Problem: A lysine sits one step in from the start of this target, followed by three greasy residues: two isoleucines and a phenylalanine. What does a binder meet here?

Solution: The target is a plasmid stabilization system protein from Clostridia, possibly one domain of it, and the binder is a nanobody. Structures and binding outcomes alike are computed here, not measured. Residues are numbered sequentially along each chain.

Target sequence: MKIIFSKQALKFLSLQDAKTAKRIIDAIENNLSEKPFKGDIKVLKGREELRLRVGNIRVIFTVKGNEVHILTIGYRGDVYK

Starting nanobody sequence: QVQLQESGGGLVQAGGSLRLSCAASERTDSIHTMGWFRQGPGKEREFAAAIIWKIGRTYYADSVKGRFTISRDNDKNTVYLQMNSLKPDDTAVYYCAAAEKIIVGGKFYESDANYWGQGTQVTVSS

The target's strand residues Lys2 to Phe5 share the site with helix residues that include Leu10, Ser14, Ala21, Ile25, Asp26 and Glu29, so greasy patches lie among charges. In the starting model, the binder's CDR1 contributes His32, CDR2 contributes Lys54, Ile55 and Arg57, and CDR3 contributes Ile102, Val104 and Asp112. Each candidate below is compared with the parent sequence, meaning the best design so far.

Problem: Does G105Y compromise binding relative to the parent sequence?

Solution: Yes, it is predicted to compromise it. Gly105, in the binder's CDR3, only grazes the target's Met1, Lys2, Glu29 and Ser33. Tyr105 rests firmly on Glu29 and Ser33, yet the added contact doesn't pay. A bulky aromatic ring may gain little from such polar neighbors. The parent stays as it is.

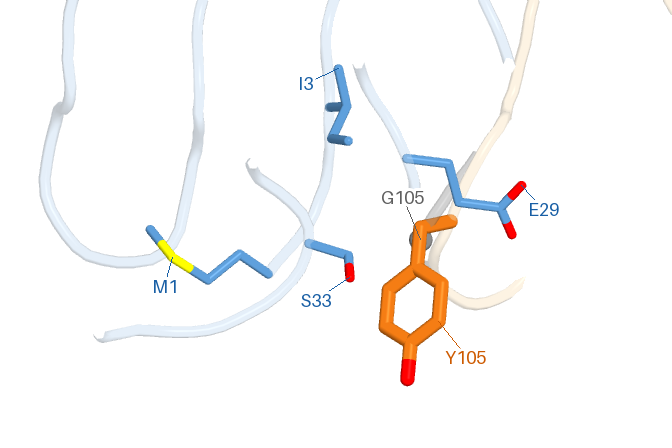
G105Y beside the target's Met1, Ile3, Glu29 and Ser33, with the old side chain gray, the new one orange and the target's residues blue. Here and below, any dashes link polar atoms that lie close in one sampled model; some don't hold up in repeat predictions, and the text doesn't count them.

Problem: Tell me if K54S + V104F compromises binding.

Solution: Yes, the computed binding is badly compromised. In the parent, the side chain of Lys54 (CDR2) hydrogen-bonds to the backbone of the target's Ser14 and Gln16 and lies against Ser14 and Ala21. Val104 (CDR3) pairs backbone to backbone with Ile3 and covers Ile3, Phe5 and Glu29. The candidate's pose is too uncertain to read. Serine is probably too short to replace lysine's reach, but the two mutations can't be judged separately. Neither is kept.

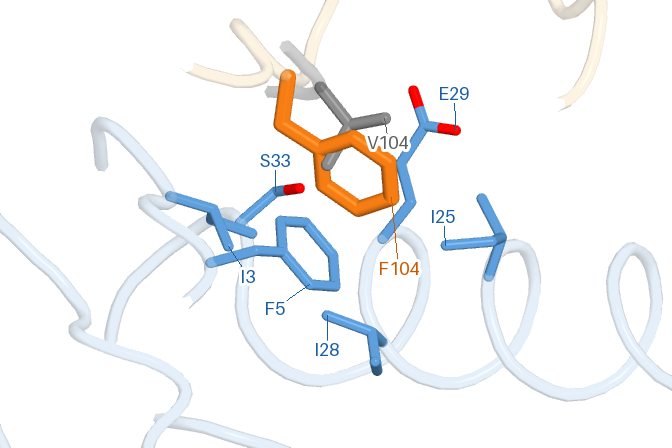
V104F with the target's Ile3, Phe5, Ile25, Ile28, Glu29 and Ser33.

Problem: What's the effect of Y59M + N114D on binding to the target?

Solution: Positive: the candidate is predicted to bind better. Tyr59 (CDR2) merely brushes the target's Glu29, and Asn114 (CDR3) has no lasting contact. Met59 and Asp114 have none either, so the contacts don't explain the gain, and the credit can't be divided. Both mutations are carried forward in the new parent sequence.

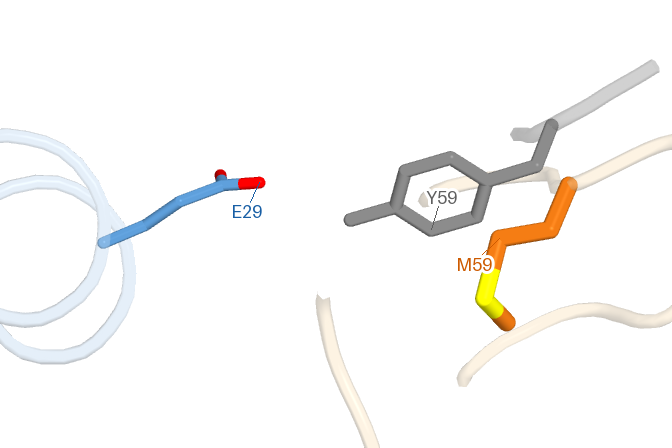
Y59M beside the target's Glu29.

Problem: Say whether K54L hurts or helps the binder's binding to the target.

Solution: It hurts, according to the prediction. Leu54 still covers the target's Ser14 and Ala21 and even adds Leu13. What disappears is lysine's pair of hydrogen bonds to the backbone of Ser14 and Gln16. A leucine side chain can't form hydrogen bonds, which probably costs more than the extra greasy contact returns. Lys54 stays.

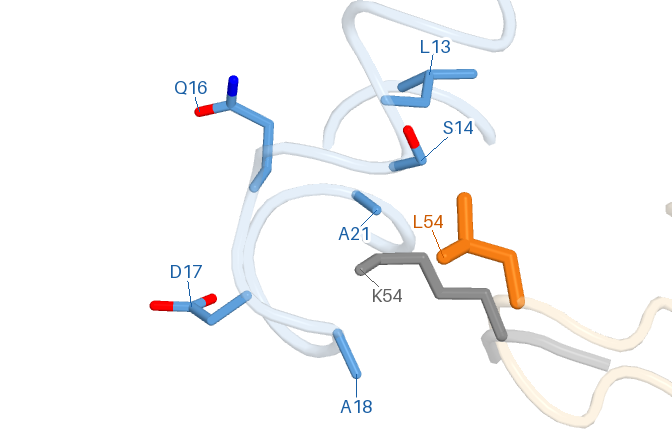
K54L with the target's Leu13, Ser14, Gln16, Asp17, Ala18 and Ala21.

Problem: Choose one label for V104Y + K107W: beneficial, detrimental, or neutral.

Solution: Detrimental, and strongly so in the prediction. The parent's Val104 pairs its backbone with that of the target's Ile3 and packs against Ile3 and Glu29, while Lys107, also in CDR3, makes a backbone hydrogen bond to Lys2. The model gives no dependable placement for either replacement. Two large aromatic side chains may be hard to fit here, though which one does the harm is unknown. The parent is unchanged.

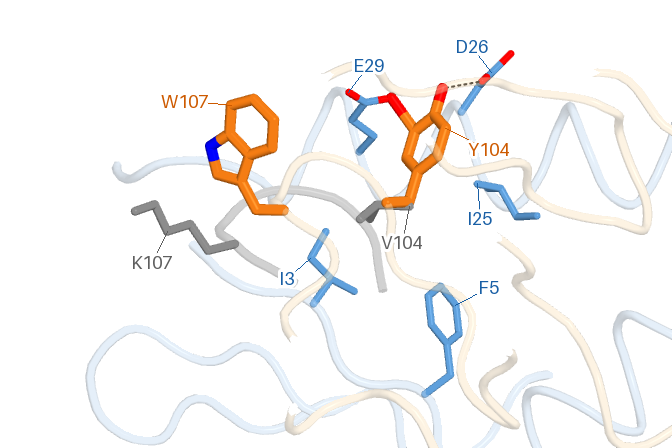
V104Y and K107W with the target's Ile3, Phe5, Ile25, Asp26 and Glu29.

Problem: Does K101G + V104P compromise binding relative to the parent sequence?

Solution: Yes, the modelled binding is far weaker. Lys101 (CDR3) only skims the target's Leu10, whereas Val104 holds Ile3 through both backbone and side chain. No contacts can be read reliably from the candidate. Proline's backbone is less able to hydrogen-bond, so V104P plausibly disturbs the pairing with Ile3, but K101G may contribute too. Both are dropped.

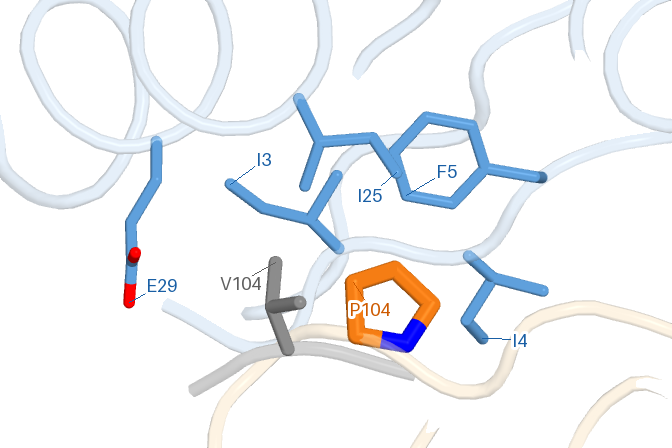
V104P laid onto the earlier design's pose, with the target's Ile3, Ile4, Phe5, Ile25 and Glu29.

Problem: Tell me if R57I + G105L compromises binding.

Solution: Yes, a large loss is predicted. Arg57 (CDR2) forms salt bridges with the target's Asp26 and Glu29, while Gly105 just grazes Met1, Lys2 and Glu29. The new pose is unclear, but isoleucine has no charge with which to answer two acids, a likely part of the problem. G105L may share the blame. The parent holds.

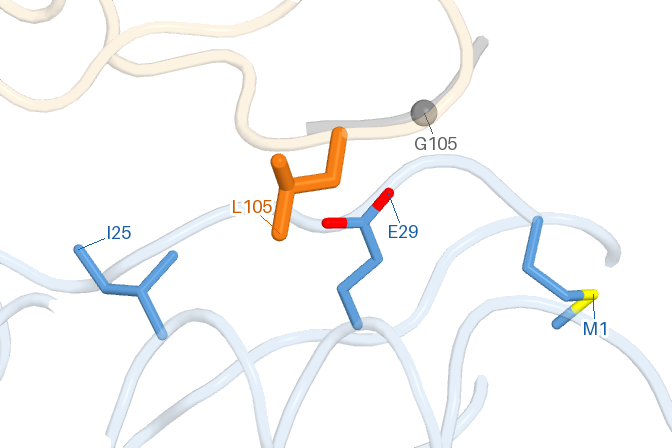
G105L with the target's Met1, Ile25 and Glu29.

Problem: What's the effect of I102V on binding to the target?

Solution: Negative, and by a wide margin in the prediction. Ile102 (CDR3) packs against the target's Phe5 and Leu10, and so does Val102. The mutation is small and greasy for greasy, so the contacts don't account for so steep a drop. Ile102 remains.

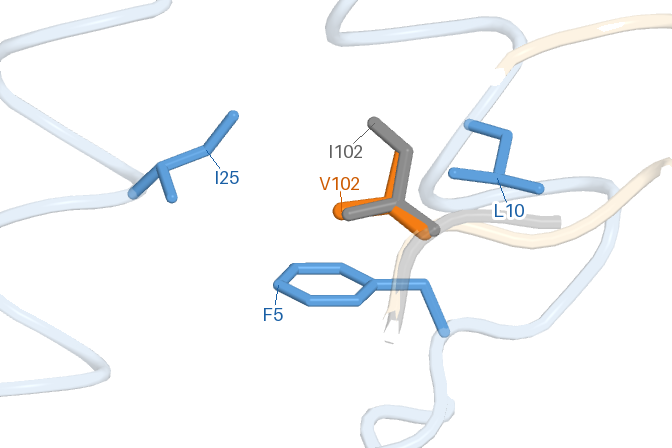
I102V with the target's Phe5, Leu10 and Ile25.

Problem: Say whether H32N + K54L hurts or helps the binder's binding to the target.

Solution: It hurts, with a large predicted loss. His32 (CDR1) rests on the target's Leu10, and Lys54 makes its backbone-directed hydrogen bonds to Ser14 and Gln16. The candidate has no trustworthy pose. K54L alone is already predicted to weaken binding, though less severely. Asparagine, smaller and more polar, may suit Leu10 poorly, but this pair doesn't prove it. Neither mutation is kept.

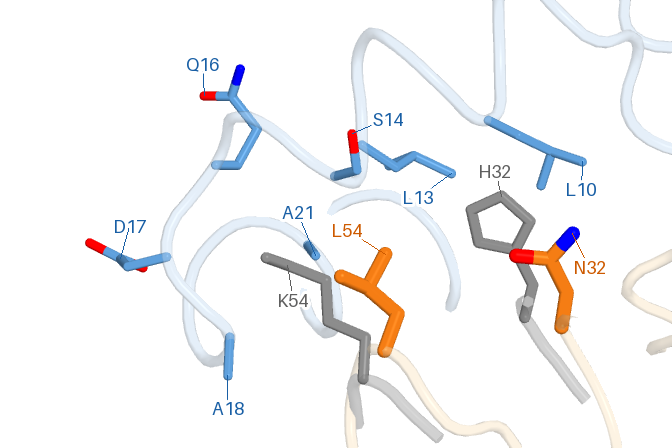
K54L and H32N with the target's Leu10, Leu13, Ser14, Gln16, Asp17, Ala18 and Ala21.

Problem: Choose one label for D112T: beneficial, detrimental, or neutral.

Solution: Detrimental, with far weaker binding expected. Asp112 (CDR3) forms a salt bridge with the target's Lys2, and Thr112 finds no stable partner. Elsewhere, Ile102 reaches Ile25 and Gly105 gains a backbone hydrogen bond to Glu29, but Val104 loses its backbone pairing with Ile3. Threonine is uncharged, so the lost salt bridge is the likeliest cause. Asp112 stays.

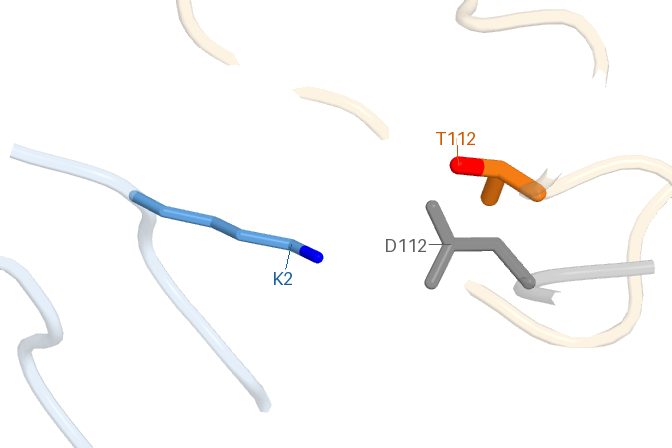
D112T beside the target's Lys2.

Problem: Does R57E + G105Y compromise binding relative to the parent sequence?

Solution: Yes, it is predicted to compromise it severely. Arg57 bridges to the target's Asp26 and Glu29, so glutamate puts a negative charge where two already wait, and repulsion is the likely result. The pose itself can't be read with confidence. G105Y was also unfavorable alone in the starting design, so it may add to the loss. The parent is unchanged.

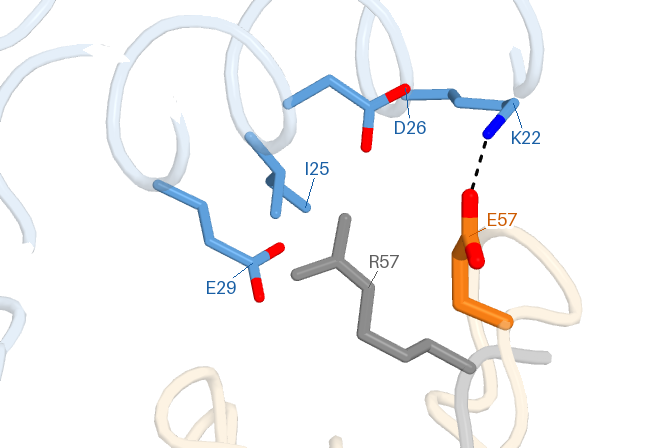
R57E with the target's Lys22, Ile25, Asp26 and Glu29.

Problem: Tell me if G105D + G106D compromises binding.

Solution: Yes, the prediction is plainly worse. Both glycines, neighbors in CDR3, graze the target's Met1 and Lys2, and Gly105 also brushes Glu29. Asp105 now packs against Lys2, as does the binder's Tyr109, while Asp106 finds nothing stable. An acid suits Lys2, but nearby Glu29 may offset that benefit. Both glycines stay.

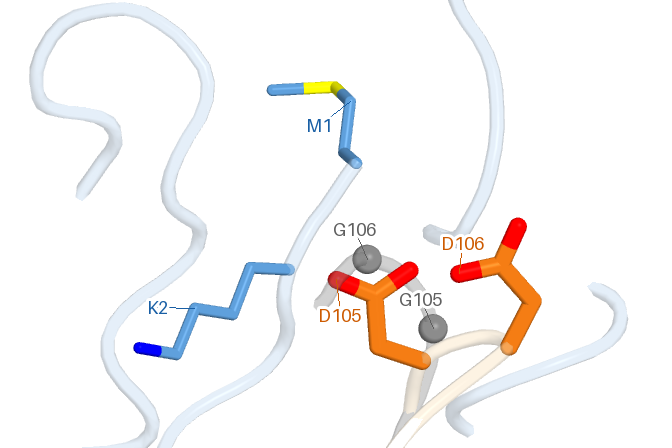
G105D and G106D with the target's Met1 and Lys2.

Problem: What's the effect of I102G on binding to the target?

Solution: Negative, as modelled. Gly102 pairs backbone to backbone with the target's Phe5 but gives up the side chain that covers Phe5 and Leu10. Nearby, Ile55 gains Leu13 and Arg57 gains Ile25, while Lys54 loses its hydrogen bonds to Ser14 and Gln16 and its packing on Ser14. With no side chain, glycine probably leaves greasy surface uncovered. Ile102 is retained.

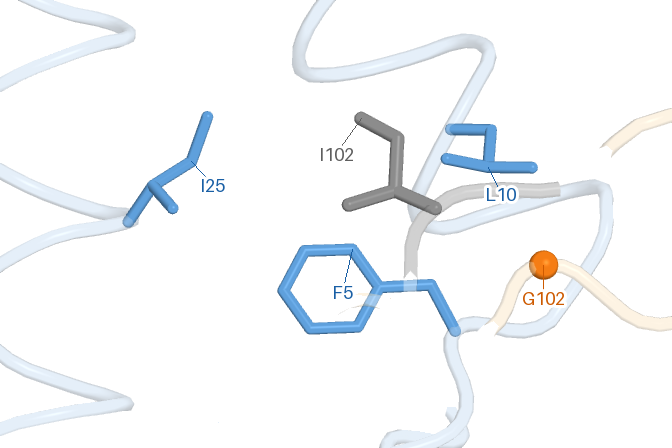
I102G with the target's Phe5, Leu10 and Ile25.

Problem: Say whether K101Q hurts or helps the binder's binding to the target.

Solution: It helps, and the predicted gain is large. Lys101 barely reaches the target's Leu10, whereas the side chain of Gln101 hydrogen-bonds to the backbone of Phe5 and packs against that residue. Ile102 also reaches Ile25, Gly105 gains a backbone hydrogen bond to Glu29, and Val104 loses its backbone pairing with Ile3. Those same three shifts accompany the unfavorable D112T, so the new Phe5 contacts are the likelier reason. K101Q joins the parent sequence.

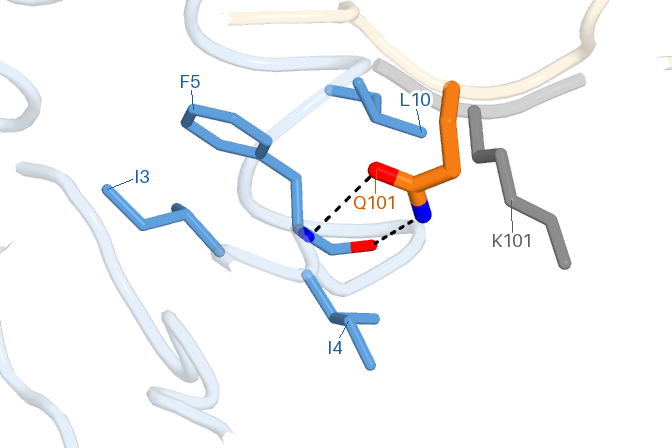
K101Q with the target's Ile3, Ile4, Phe5 and Leu10.

Problem: Choose one label for K54E: beneficial, detrimental, or neutral.

Solution: Detrimental, by prediction. Glu54 still touches the target's Ser14 but loses Ala21 and both hydrogen bonds to the backbone of Ser14 and Gln16. Ile102 picks up Leu13, which doesn't compensate. Glutamate is polar too, so polarity alone seems insufficient; its shorter, negatively charged side chain probably can't replace lysine's. Lys54 stays.

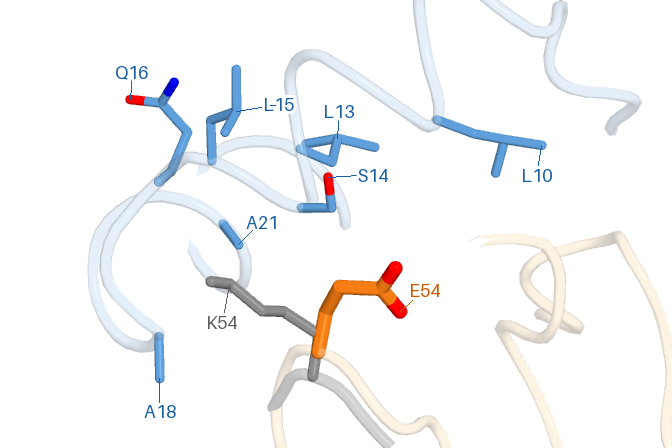
K54E with the target's Leu10, Leu13, Ser14, Leu15, Gln16, Ala18 and Ala21.

Problem: Does I102L compromise binding relative to the parent sequence?

Solution: Yes, weaker binding is predicted. Leu102 keeps the target's Phe5 and Ile25 but loses Leu10, while Val104 trades Glu29 for Phe5. Leucine and isoleucine are equally greasy and equal in size, so the difference probably lies in side-chain shape. Ile102 remains.

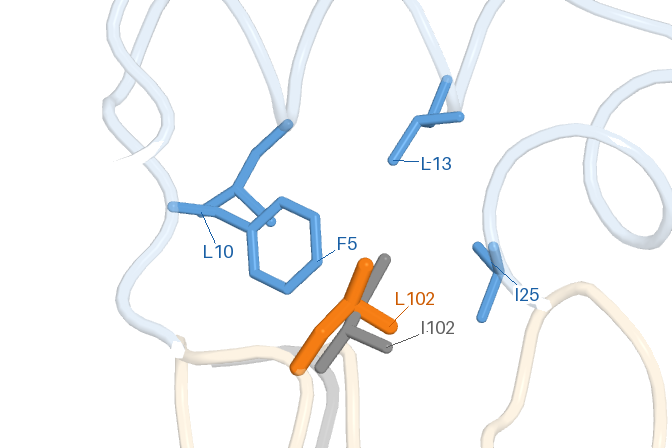
I102L with the target's Phe5, Leu10, Leu13 and Ile25.

Problem: Tell me if K54Y compromises binding.

Solution: Yes, the computed loss is large. Tyr54 spreads over the target's Ser14, Gln16, Asp17, Ala18 and Ala21 and keeps a hydrogen bond to the backbone of Gln16, but the one to Ser14 is gone. More contact doesn't mean a better prediction here; a bulky ring may simply suit this spot less than a slim, charged chain. Lys54 is kept.

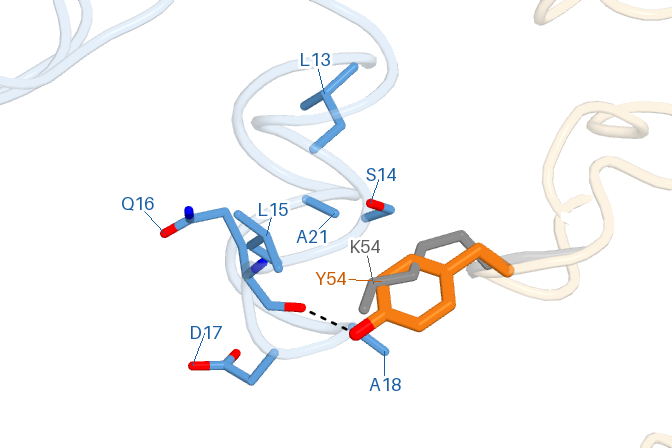
K54Y with the target's Leu13, Ser14, Leu15, Gln16, Asp17, Ala18 and Ala21.

Problem: What's the effect of I102D + V104Y on binding to the target?

Solution: Negative, strongly so in the model. Ile102 covers the target's Phe5, Leu10 and Ile25, and Val104 packs against Ile3 and Glu29. The candidate's own contacts can't be trusted. A charged aspartate is a poor match for three greasy residues, which probably matters, though V104Y may do harm as well. Both are rejected.

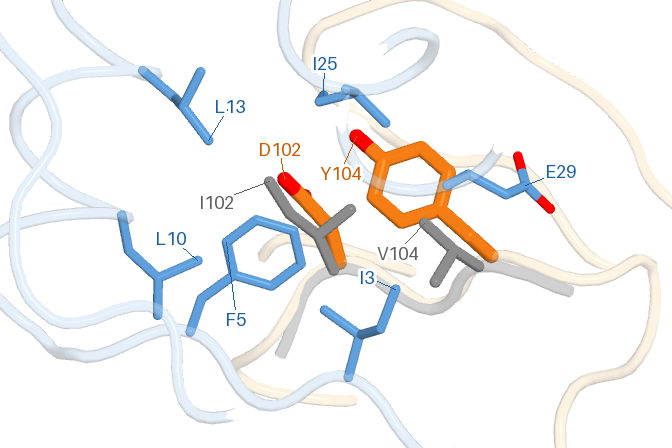
V104Y and I102D laid onto the earlier design's pose, with the target's Ile3, Phe5, Leu10, Leu13, Ile25 and Glu29.

Problem: Say whether R57K + M59Y hurts or helps the binder's binding to the target.

Solution: It helps, with a plain predicted gain. Lys57 preserves the salt bridges to the target's Asp26 and Glu29, and Tyr59, the starting residue restored, now hydrogen-bonds to Glu29 and packs on it. Lys107 also regains its backbone hydrogen bond to Lys2, and Tyr109 packs against Lys2. The new Tyr59 contacts may contribute, but the pair shares the credit. Both mutations enter the parent sequence.

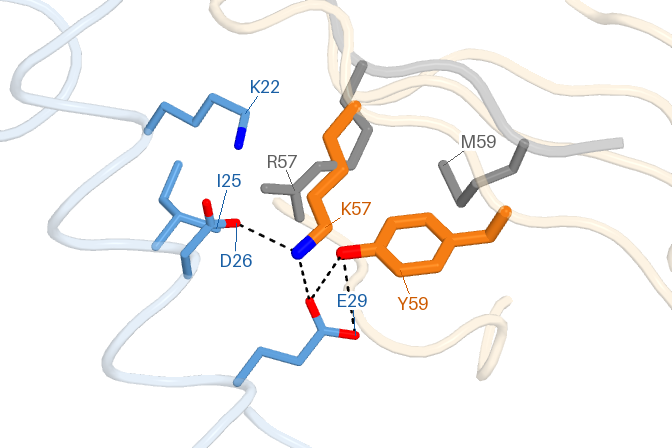
R57K and M59Y with the target's Lys22, Ile25, Asp26 and Glu29.

This last candidate is the best design overall, predicted to bind far better than the start. It differs from the starting nanobody by R57K, K101Q and N114D.

Final nanobody sequence: QVQLQESGGGLVQAGGSLRLSCAASERTDSIHTMGWFRQGPGKEREFAAAIIWKIGKTYYADSVKGRFTISRDNDKNTVYLQMNSLKPDDTAVYYCAAAEQIIVGGKFYESDADYWGQGTQVTVSS

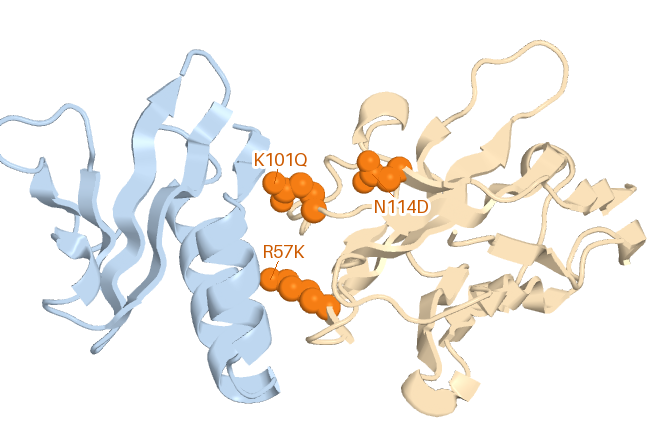
The whole final complex, with the target pale blue, the binder pale orange and the side chains that differ from the start as orange spheres.

Problem: What does this target want from a binder?

Solution: The predictions favor charges that answer the target's own. Position 112 wants an acid for Lys2, and position 57 a base for Asp26 and Glu29; arginine and lysine both keep that bridge, while the unfavorable replacements there came with changes at 105. Position 54 wants lysine, whose side chain reaches the backbone of Ser14 and Gln16. Leucine, glutamate and tyrosine each fall short alone.

Position 102 wants isoleucine against Phe5, Leu10 and Ile25, since even valine and leucine are predicted to lose ground. Position 101 favors glutamine, which engages Phe5. Valine at 104 is the safer choice, although its replacements were tried only alongside other mutations. His32 on Leu10 is likewise worth keeping, with the same doubt. Tyrosine at 59 looks useful beside Glu29, but its effect isn't isolated, and neither is that of N114D.

What to avoid, on these predictions, is tyrosine at 105, an uncharged residue at 112, and the assumption that a larger side chain or more contact means tighter binding.